# Designing a minibinder for an archaeal TNase-like domain

The target is a TNase-like domain-containing protein from a Thorarchaeota archaeon.

Target sequence: MLNHFSEHPQKIVHPYNVFRAICTEVYDGDTYTMLVDLGFHTYVTIRVREQDIDTPEIRTKDLDEKAEGYKSRDRVRELILDKPCVIITDKDTTSFDRWIAKVSYFGEDGSLIPLGQQLIDEERAVPYVK

Starting binder sequence: MEVKNTLEFIVEMIPDEEAREEFRRELERVNDDDEIVIAFLERLLNYVRKNGKSFEKAARKFIEKYLERLIRELRERKQ

The two are predicted to dock like this:
């Protein structure tokens, strides 16, 4: 079993849960719509929940929480809206059109940056434990 | 800026191999000259509009919306 992509043997294993995508909508800090490249010129629109984080709710009577929720949503829009991403799925069992995934976006140097951790570092999200 | 990455993704969505390769080569020649960028975007948008039935609906919808907005923004920047 491969531990890290950077230490692959001479035989490369292609993961089945890693996809290229474009973010087309951001509903709040942890819920987005992705246009996902499934290969073979097949594209699907999927609602994605960012794995292992929680962001403040925008549908709440608590006005302070609502304001913080919009800050998280707006930051995510700045980082990924209409831009290529890489997603790694940990598919929820509830429906085919909703995925739980870790989203990564590209930094200016072309490096992949984990969105969830970036939001935690910016205090726009907190770690979420079941 | 980051627009080129999105345009590369869009070009890869083109189903026709010959068209995809041609637009891929044209995109490599796009630079920071707004006139060259707008010309490329208009050619790509026109292609997508004329060949829209070959694209999956969700892909076409995103592509048209994105290109139309980008062209508008670049033209407004010249004013």
């Amino acid at each position: 079993m491969l531990n890290h992509f950077s230490e692959h043997p001479q035989k490369i294993v292609h993961p089945y849960n890693v996809f290229r995508a474009i973010c087309t909508e951001v509903y709040d800090g942890d819920t987005y719509t992705m246009l996902v490249d499934l290969g073979f010129h097949t594209y699907v629109t999927i609602r994605v929940r960012e794995q292992d984080i929680d962001t403040p709710e925008i549908r709440t009577k608590d006005l302070d929480e609502k304001a913080e929720g919009y800050k998280s949503r707006d930051r995510v829009r700045e980082l990924i809206l209409d831009k290529p991403c890489v997603i790694i799925t940990d598919k929820d069992t509830t429906s085919f059109d909703r995925w739980i995934a870790k989203v990564s976006y590209f930094g200016e140097d072309g490096s992949l940056i984990p969105l969830g951790q970036q939001l935690i570092d910016e205090e726009r999200a907190v770690p979420y434990v079941k | 800026m980051e627009v080129k990455n999105t345009l590369e993704f869009i070009v890869e969505m083109i189903p026709d191999e010959e068209a995809r390769e041609e637009f891929r080569r044209e995109l490599e020649r796009v630079n920071d000259d707004d006139e060259i960028v707008i010309a490329f975007l208009e050619r790509l948008l026109n292609y997508v509009r004329k060949n829209g039935k070959s694209f999956e609906k969700a892909a076409r919808k995103f592509i048209e919306k994105y290109l139309e907005r980008l062209i508008r923004e670049l033209r407004e920047r010249k004013q």

All structures and binding outcomes here are computer predictions, and none has been checked by experiment.

## Helix 1 and the contacts around it

The first candidate makes the edits Phe9Gln, Glu12Lys, Arg20Ala and Ala58Gly in the starting binder, and is predicted to bind worse. Phe9, on the binder's helix 1, lies across the target's strand residues Arg20, Ala21, Ile22 and Pro84, whereas glutamine keeps only Pro84. The binder's Arg20Ala edit also removes a hydrogen bond to target His41. Losing the ring's nonpolar cover is a plausible cause, though the edits cannot be separated. The starting design remains the running best.

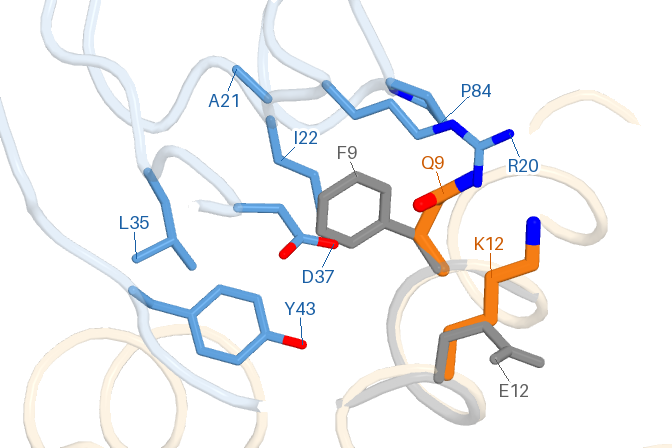
Phe9Gln and Glu12Lys near target Arg20, Ile22, Tyr43 and Pro84, with old side chains in gray, new ones in orange and target residues in blue. In every panel, a dashed line is a polar contact in that particular model; the text goes by what most predictions agree on, which may be fewer bonds.

Together, Thr6Leu, Glu12Lys, Arg29Glu and Glu56Thr are expected to hurt badly. The binder can no longer be placed reliably on the target. In the running best, Thr6 hydrogen-bonds to the backbone of target Asp82, which a leucine side chain cannot do. Glu56, in a binder loop, rests against target Thr42 and Tyr43 and bonds to the latter's backbone, so the shorter threonine may fall short.

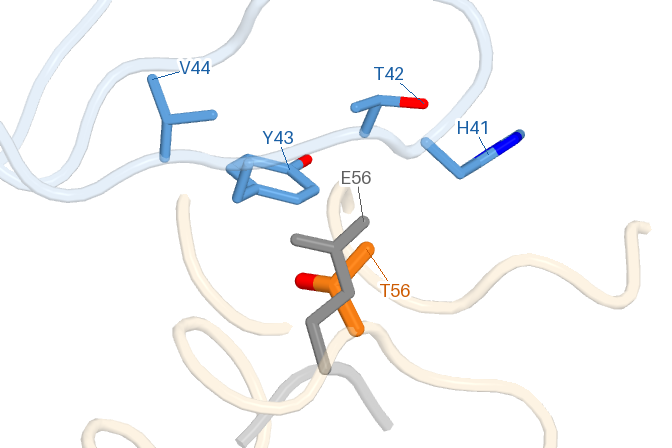
Glu56Thr beside target His41, Thr42, Tyr43 and Val44.

Glu12Phe alone leaves predicted binding about the same. The glutamate only grazes target His41 and Tyr43, and the ring only grazes Arg20, Asp37 and Tyr43, so the added bulk apparently finds little to bury. The binder's Glu56 also loses its hydrogen bond, at no evident net cost. The edit is not kept.

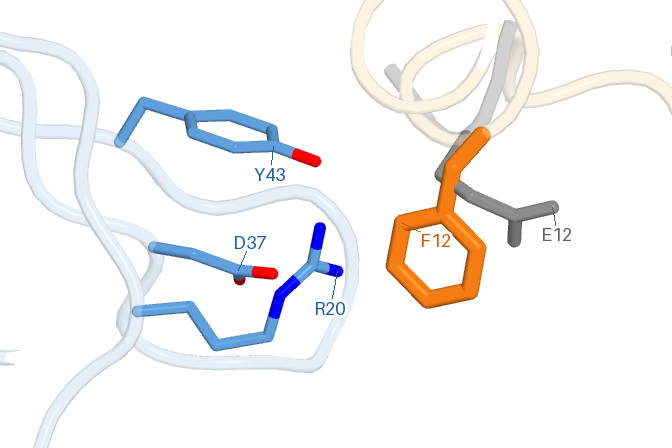
Glu12Phe near target Arg20, Asp37 and Tyr43.

A candidate with Asn5Ile, Phe9Gln, Glu56Ile and Phe62Leu is predicted to bind far worse than the running best. Its placement is too uncertain to read new contacts from. Phe62, on the binder's helix 4, normally covers target Ile22, Thr24, Leu35 and Asp82, and so shares Ile22 with Phe9. Removing both rings probably strips much of the interface's nonpolar center.

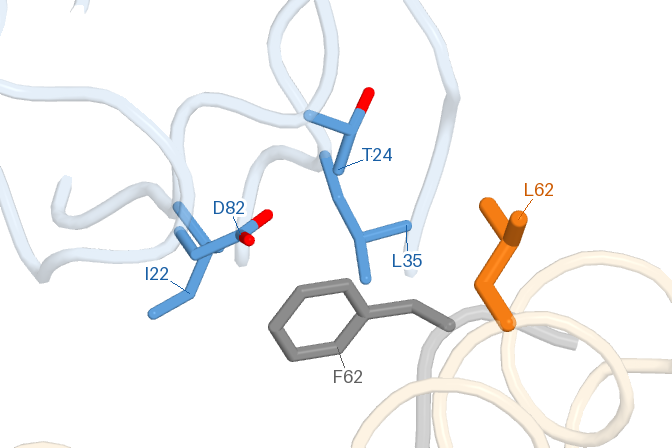
Phe62Leu near target Ile22, Thr24, Leu35 and Asp82, with the variant overlaid on the earlier design's pose.

Pairing Glu2Trp with Phe9Ile is also expected to hurt greatly. Tryptophan still lies against target Lys83 but cannot form the glutamate's salt bridge. Isoleucine keeps target Ile22 and Pro84 while giving up Arg20 and Ala21. Either loss could matter, and the second suggests that a compact, branched side chain cannot cover what a flat ring does.

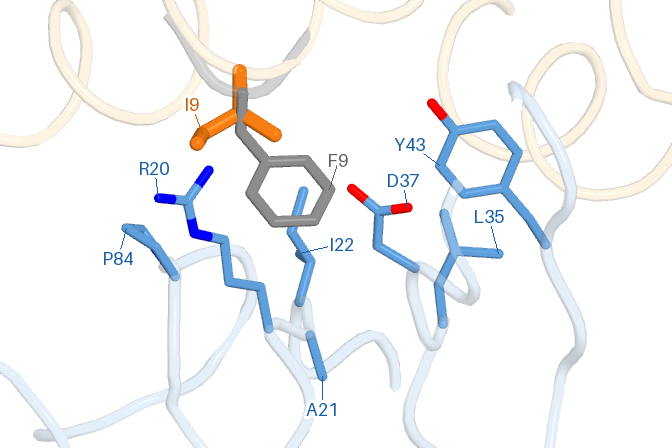
Phe9Ile among target residues including Arg20, Ala21, Ile22 and Pro84.

## The edge at target Asp82

With Glu2Ser, Glu12Ile, Tyr66Leu and Arg69Lys, the binder is predicted to bind much worse. Serine loses the salt bridge to target Lys83, Ile12 makes only glancing contact, and the binder's Glu56 loses its hydrogen bond and its contact with target Thr42. On helix 4, Leu66 still touches target Asp82 and Lys69 still pairs with its charge. Retaining those contacts is evidently not enough to offset the rest.

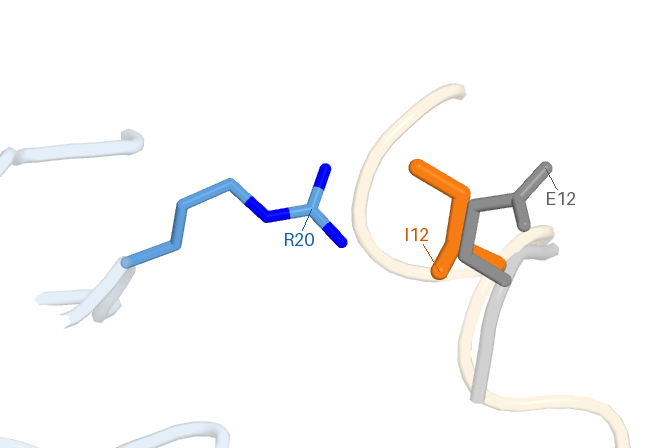
Glu12Ile beside target Arg20.

Tyr66Arg, made on its own, is predicted to bind far worse. Arginine might seem a natural partner for target Asp82, but it only rests there, as tyrosine did, without forming a salt bridge. The binder's Glu56 loses its hydrogen bond, but that also happened with Glu12Phe, so the contacts do not explain the size of the drop. Perhaps the ring helps hold the binder's helices in place.

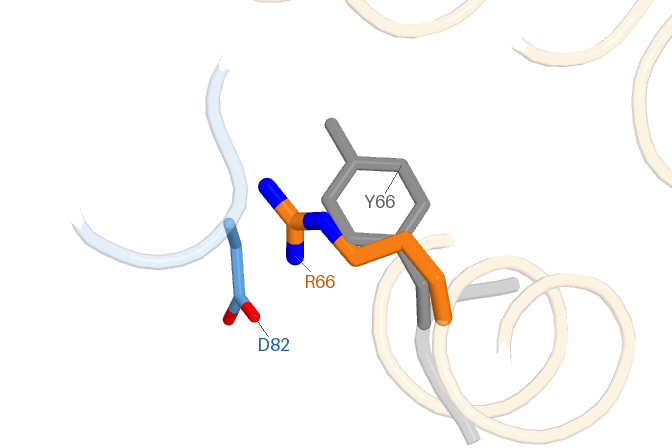
Tyr66Arg beside target Asp82.

The combination of Glu2Gln, Glu56Leu, Tyr66Asp and Arg69His is expected to hurt severely. No dependable binding geometry emerges. The edits remove the charge that paired with target Lys83 and replace the arginine that paired with target Asp82 with a mostly neutral histidine. They also put a negative charge beside Asp82, so poorer charge matching is a reasonable inference.

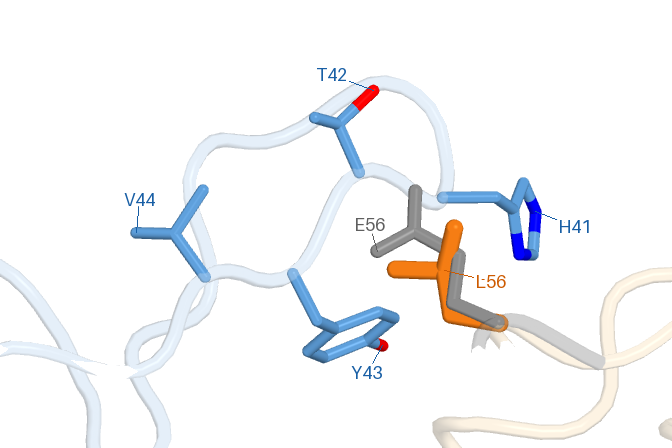
Glu56Leu near target His41, Thr42, Tyr43 and Val44, with the variant overlaid on the earlier design's pose.

## The strand surface and neighboring His41

Phe9Trp with Ala58Met is predicted to bind worse. Tryptophan reaches the same target residues as phenylalanine, while methionine only brushes target Leu35, Tyr43 and Thr45. Elsewhere, the binder's Asn5, Met13 and Glu56 lose contact with target Pro84, Leu35 and Thr42, respectively. The larger side chains may be propping the surfaces apart.

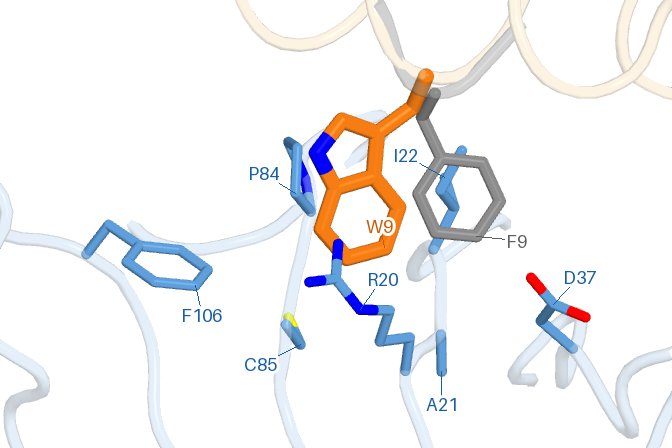
Phe9Trp among target residues including Arg20, Ala21, Ile22 and Pro84.

The binder edits Pro15Phe and Arg20Pro are expected to hurt a great deal. The prediction offers no trustworthy arrangement of the complex. Originally, Pro15 sits in a loop just touching target His41, and the binder's Arg20 hydrogen-bonds to that histidine from helix 2. Proline cannot make this bond and tends to disrupt helices, so the fold may suffer along with the contact.

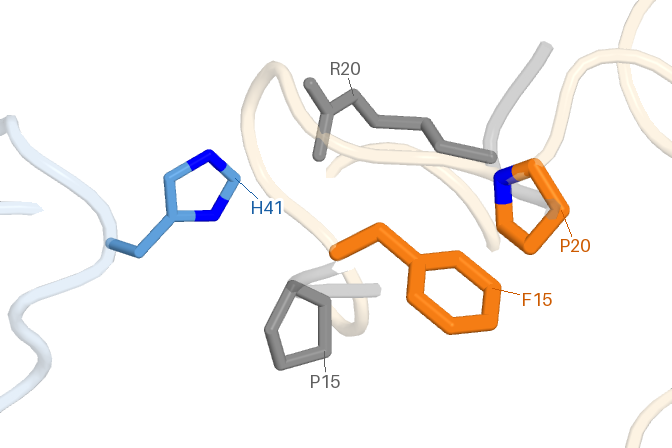
Pro15Phe and Arg20Pro near target His41, with the variant overlaid on the earlier design's pose.

Asn5Gly with Ala58Asp is predicted to bind better. Glycine gives up most of the asparagine's contact with target Pro84. On helix 4, however, an alanine that hardly reached target Leu35 and Thr45 becomes an aspartate hydrogen-bonded to Thr45. A short carboxylate suits a threonine hydroxyl, making this the likelier source of the gain, although neither edit is tested alone. Both are carried into the new running best.

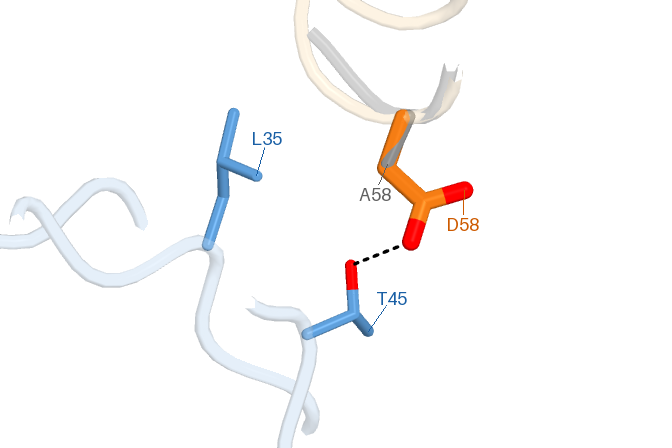
Ala58Asp beside target Leu35 and Thr45.

Against that design, Pro15Ile with Phe62Ile is predicted to bind far worse. The binder again has no well-defined position. Isoleucine is nonpolar but probably cannot span target Ile22, Thr24, Leu35 and Asp82 as Phe62 does. Replacing the rigid Pro15 may also loosen the binder's loop.

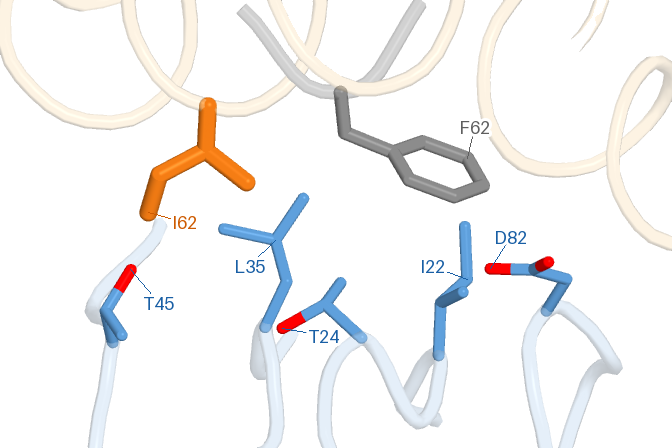
Phe62Ile near target Ile22, Thr24, Leu35, Thr45 and Asp82.

Introducing Glu56Tyr and Ala59Arg is expected to hurt. Tyrosine loses the glutamate's contacts with target Thr42 and Tyr43. Arginine, on helix 4, extends the alanine's contact with Tyr43 to target Leu35, but the binder's Phe62 loses Leu35 and its Phe9 trades Pro84 for Asp37 and Tyr43. The long side chain may be displacing the central rings.

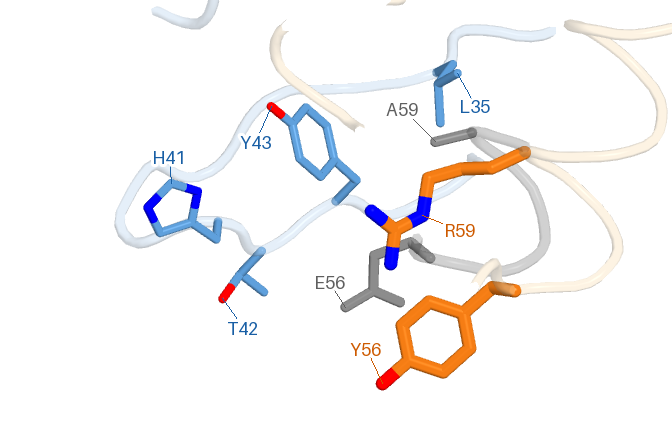
Ala59Arg and Glu56Tyr near target Leu35, His41, Thr42 and Tyr43.

A binder carrying Phe9Tyr and Met13Ala is predicted to bind worse. Tyrosine leaves target Pro84, reaches Asp37 and Tyr43, and hydrogen-bonds to the backbone of Leu35. Alanine keeps the methionine's contact with target Tyr43 but loses Leu35. The new hydrogen bond may not repay the lost nonpolar contact and the cost of taking a hydroxyl out of water.

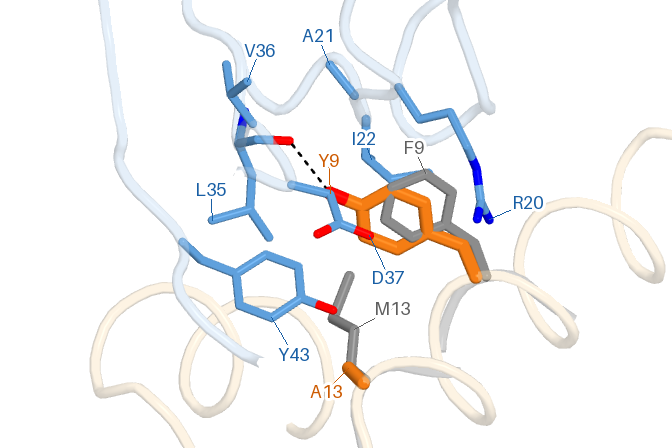
Phe9Tyr and Met13Ala among target residues including Ile22, Leu35, Asp37 and Tyr43.

Phe62Tyr with Tyr66Ile is likewise expected to hurt. Tyr62 keeps target Thr24 and gains Thr45, but leaves Ile22, Leu35 and Asp82. Ile66 keeps Asp82 and picks up Ile22. The binder's Lys65 gains a salt bridge to target Glu25 and its Arg69 bonds to the Thr24 backbone, yet its Asp58 loses the bond to Thr45 and its Phe9 loses Pro84. The added polar contacts seem unable to make up for the disturbed center.

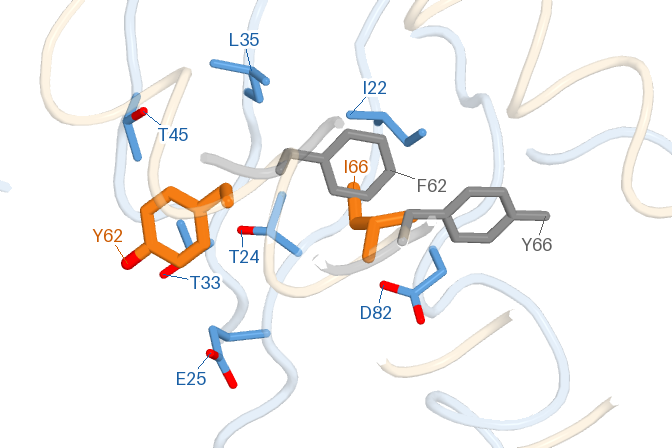
Phe62Tyr and Tyr66Ile near target Ile22, Thr24, Leu35, Thr45 and Asp82.

## The polar rim and the patch at target Leu35 and Tyr43

The set Glu12Asp, Ser54Glu, Glu56Gln and Lys65Arg is predicted to bind better. Where Glu12 only skimmed target Tyr43, Asp12 forms a salt bridge with target Arg20. Gln56 gives up target Thr42 but stays against Tyr43 and restores the backbone hydrogen bond, which the running best lacks. Arg65 pairs with target Asp82, where lysine had no steady partner. Position 54 makes no lasting contact before or after, and the binder's Phe9 loses Pro84. The new polar pairings plausibly share the credit, and all four edits enter the running best.

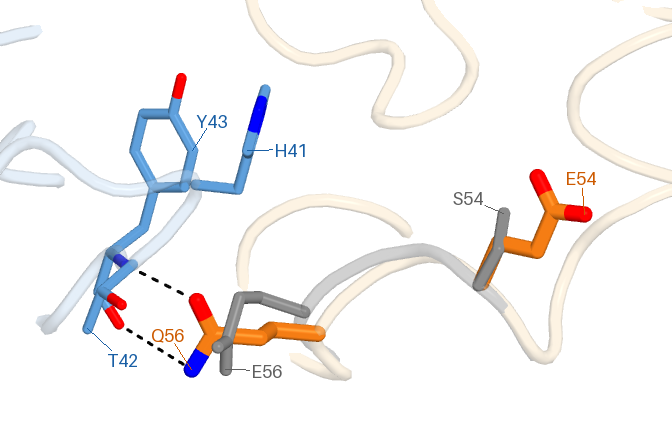
Glu56Gln and Ser54Glu near target His41, Thr42 and Tyr43.

Asp58Pro with Ala59Val makes little difference to predicted binding. Valine settles against target Leu35 and Tyr43, where alanine now only brushes Leu35. Proline, however, loses the aspartate's hydrogen bond to target Thr45. The binder's Phe9 regains Pro84 while its Met13 loses Leu35. Gains and losses appear to cancel, and the running best is unchanged.

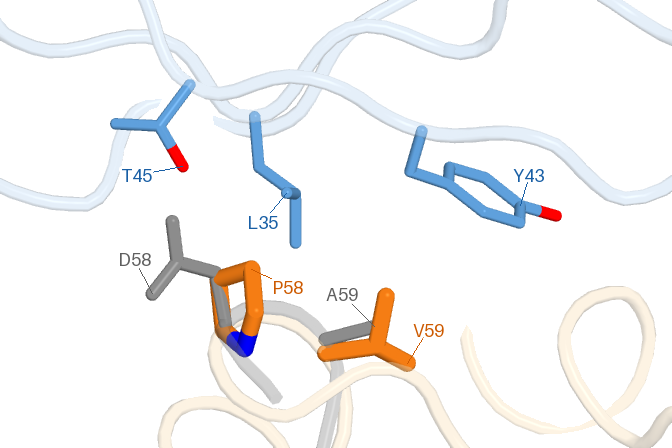
Asp58Pro and Ala59Val beside target Leu35, Tyr43 and Thr45.

Ala59Val by itself is expected to help, and it is kept. Valine again fills the space against target Leu35 and Tyr43, and the binder's Phe9 regains Pro84, this time with Asp58 still bonded to Thr45. A small nonpolar side chain seems to fit this patch without crowding it. Since this candidate differs from the previous one only at position 58, the comparison also favors aspartate over proline there.

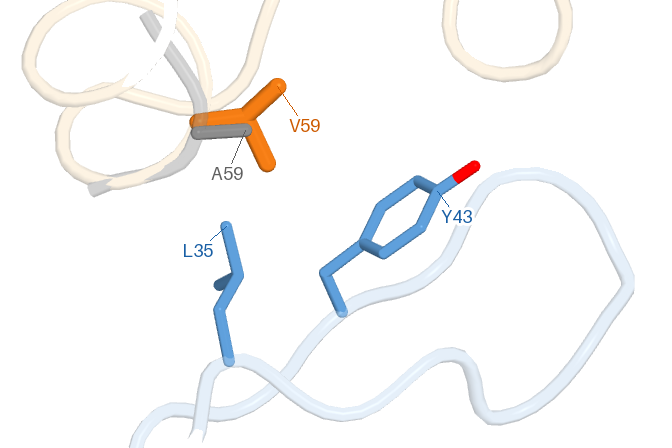
Ala59Val beside target Leu35 and Tyr43.

## What the target wants from a binder

This candidate is the overall best. It carries Asn5Gly, Glu12Asp, Ser54Glu, Glu56Gln, Ala58Asp, Ala59Val and Lys65Arg, has a confidently modelled interface, and is predicted to bind far better than the starting design.

Final binder sequence: MEVKGTLEFIVDMIPDEEAREEFRRELERVNDDDEIVIAFLERLLNYVRKNGKEFQKDVRKFIERYLERLIRELRERKQ

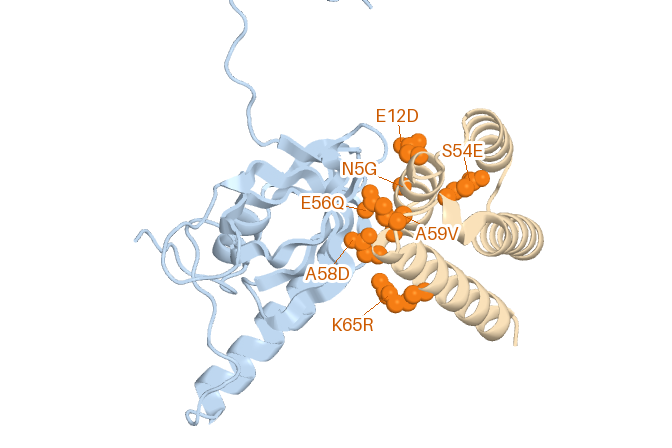
The final complex, with the target in pale blue, the binder in pale orange and side chains that differ from the start as orange spheres.

The predictions favor a nonpolar center on the target's strands. The binder's Phe9 covers target Arg20, Ala21, Ile22 and Pro84, and its Phe62 covers Ile22, Thr24 and Leu35. Every candidate replacing either ring is predicted to bind worse, although each also carries other edits. Alongside them, the binder's Met13 meets target Tyr43, and a small branched residue, Val59, suits Leu35 and Tyr43.

Around that center, the predictions favor polar side chains matched to particular partners. The binder's Asp12 pairs with target Arg20, and its Asp58 bonds to Thr45. Its Thr6 and Gln56 bond to the target backbone at Asp82 and Tyr43, respectively. Target Asp82 also takes salt bridges from the binder's Arg65 and Arg69, with Tyr66 resting against it.

The predictions argue most directly against arginine at binder position 66 and against trading Asp58 for proline. Less directly, they discourage shrinking, enlarging or adding a hydroxyl to the central phenylalanines, placing long side chains at positions 58 and 59, and putting proline in helix 2. They favor adding polar contacts where the nonpolar center stays largely in place.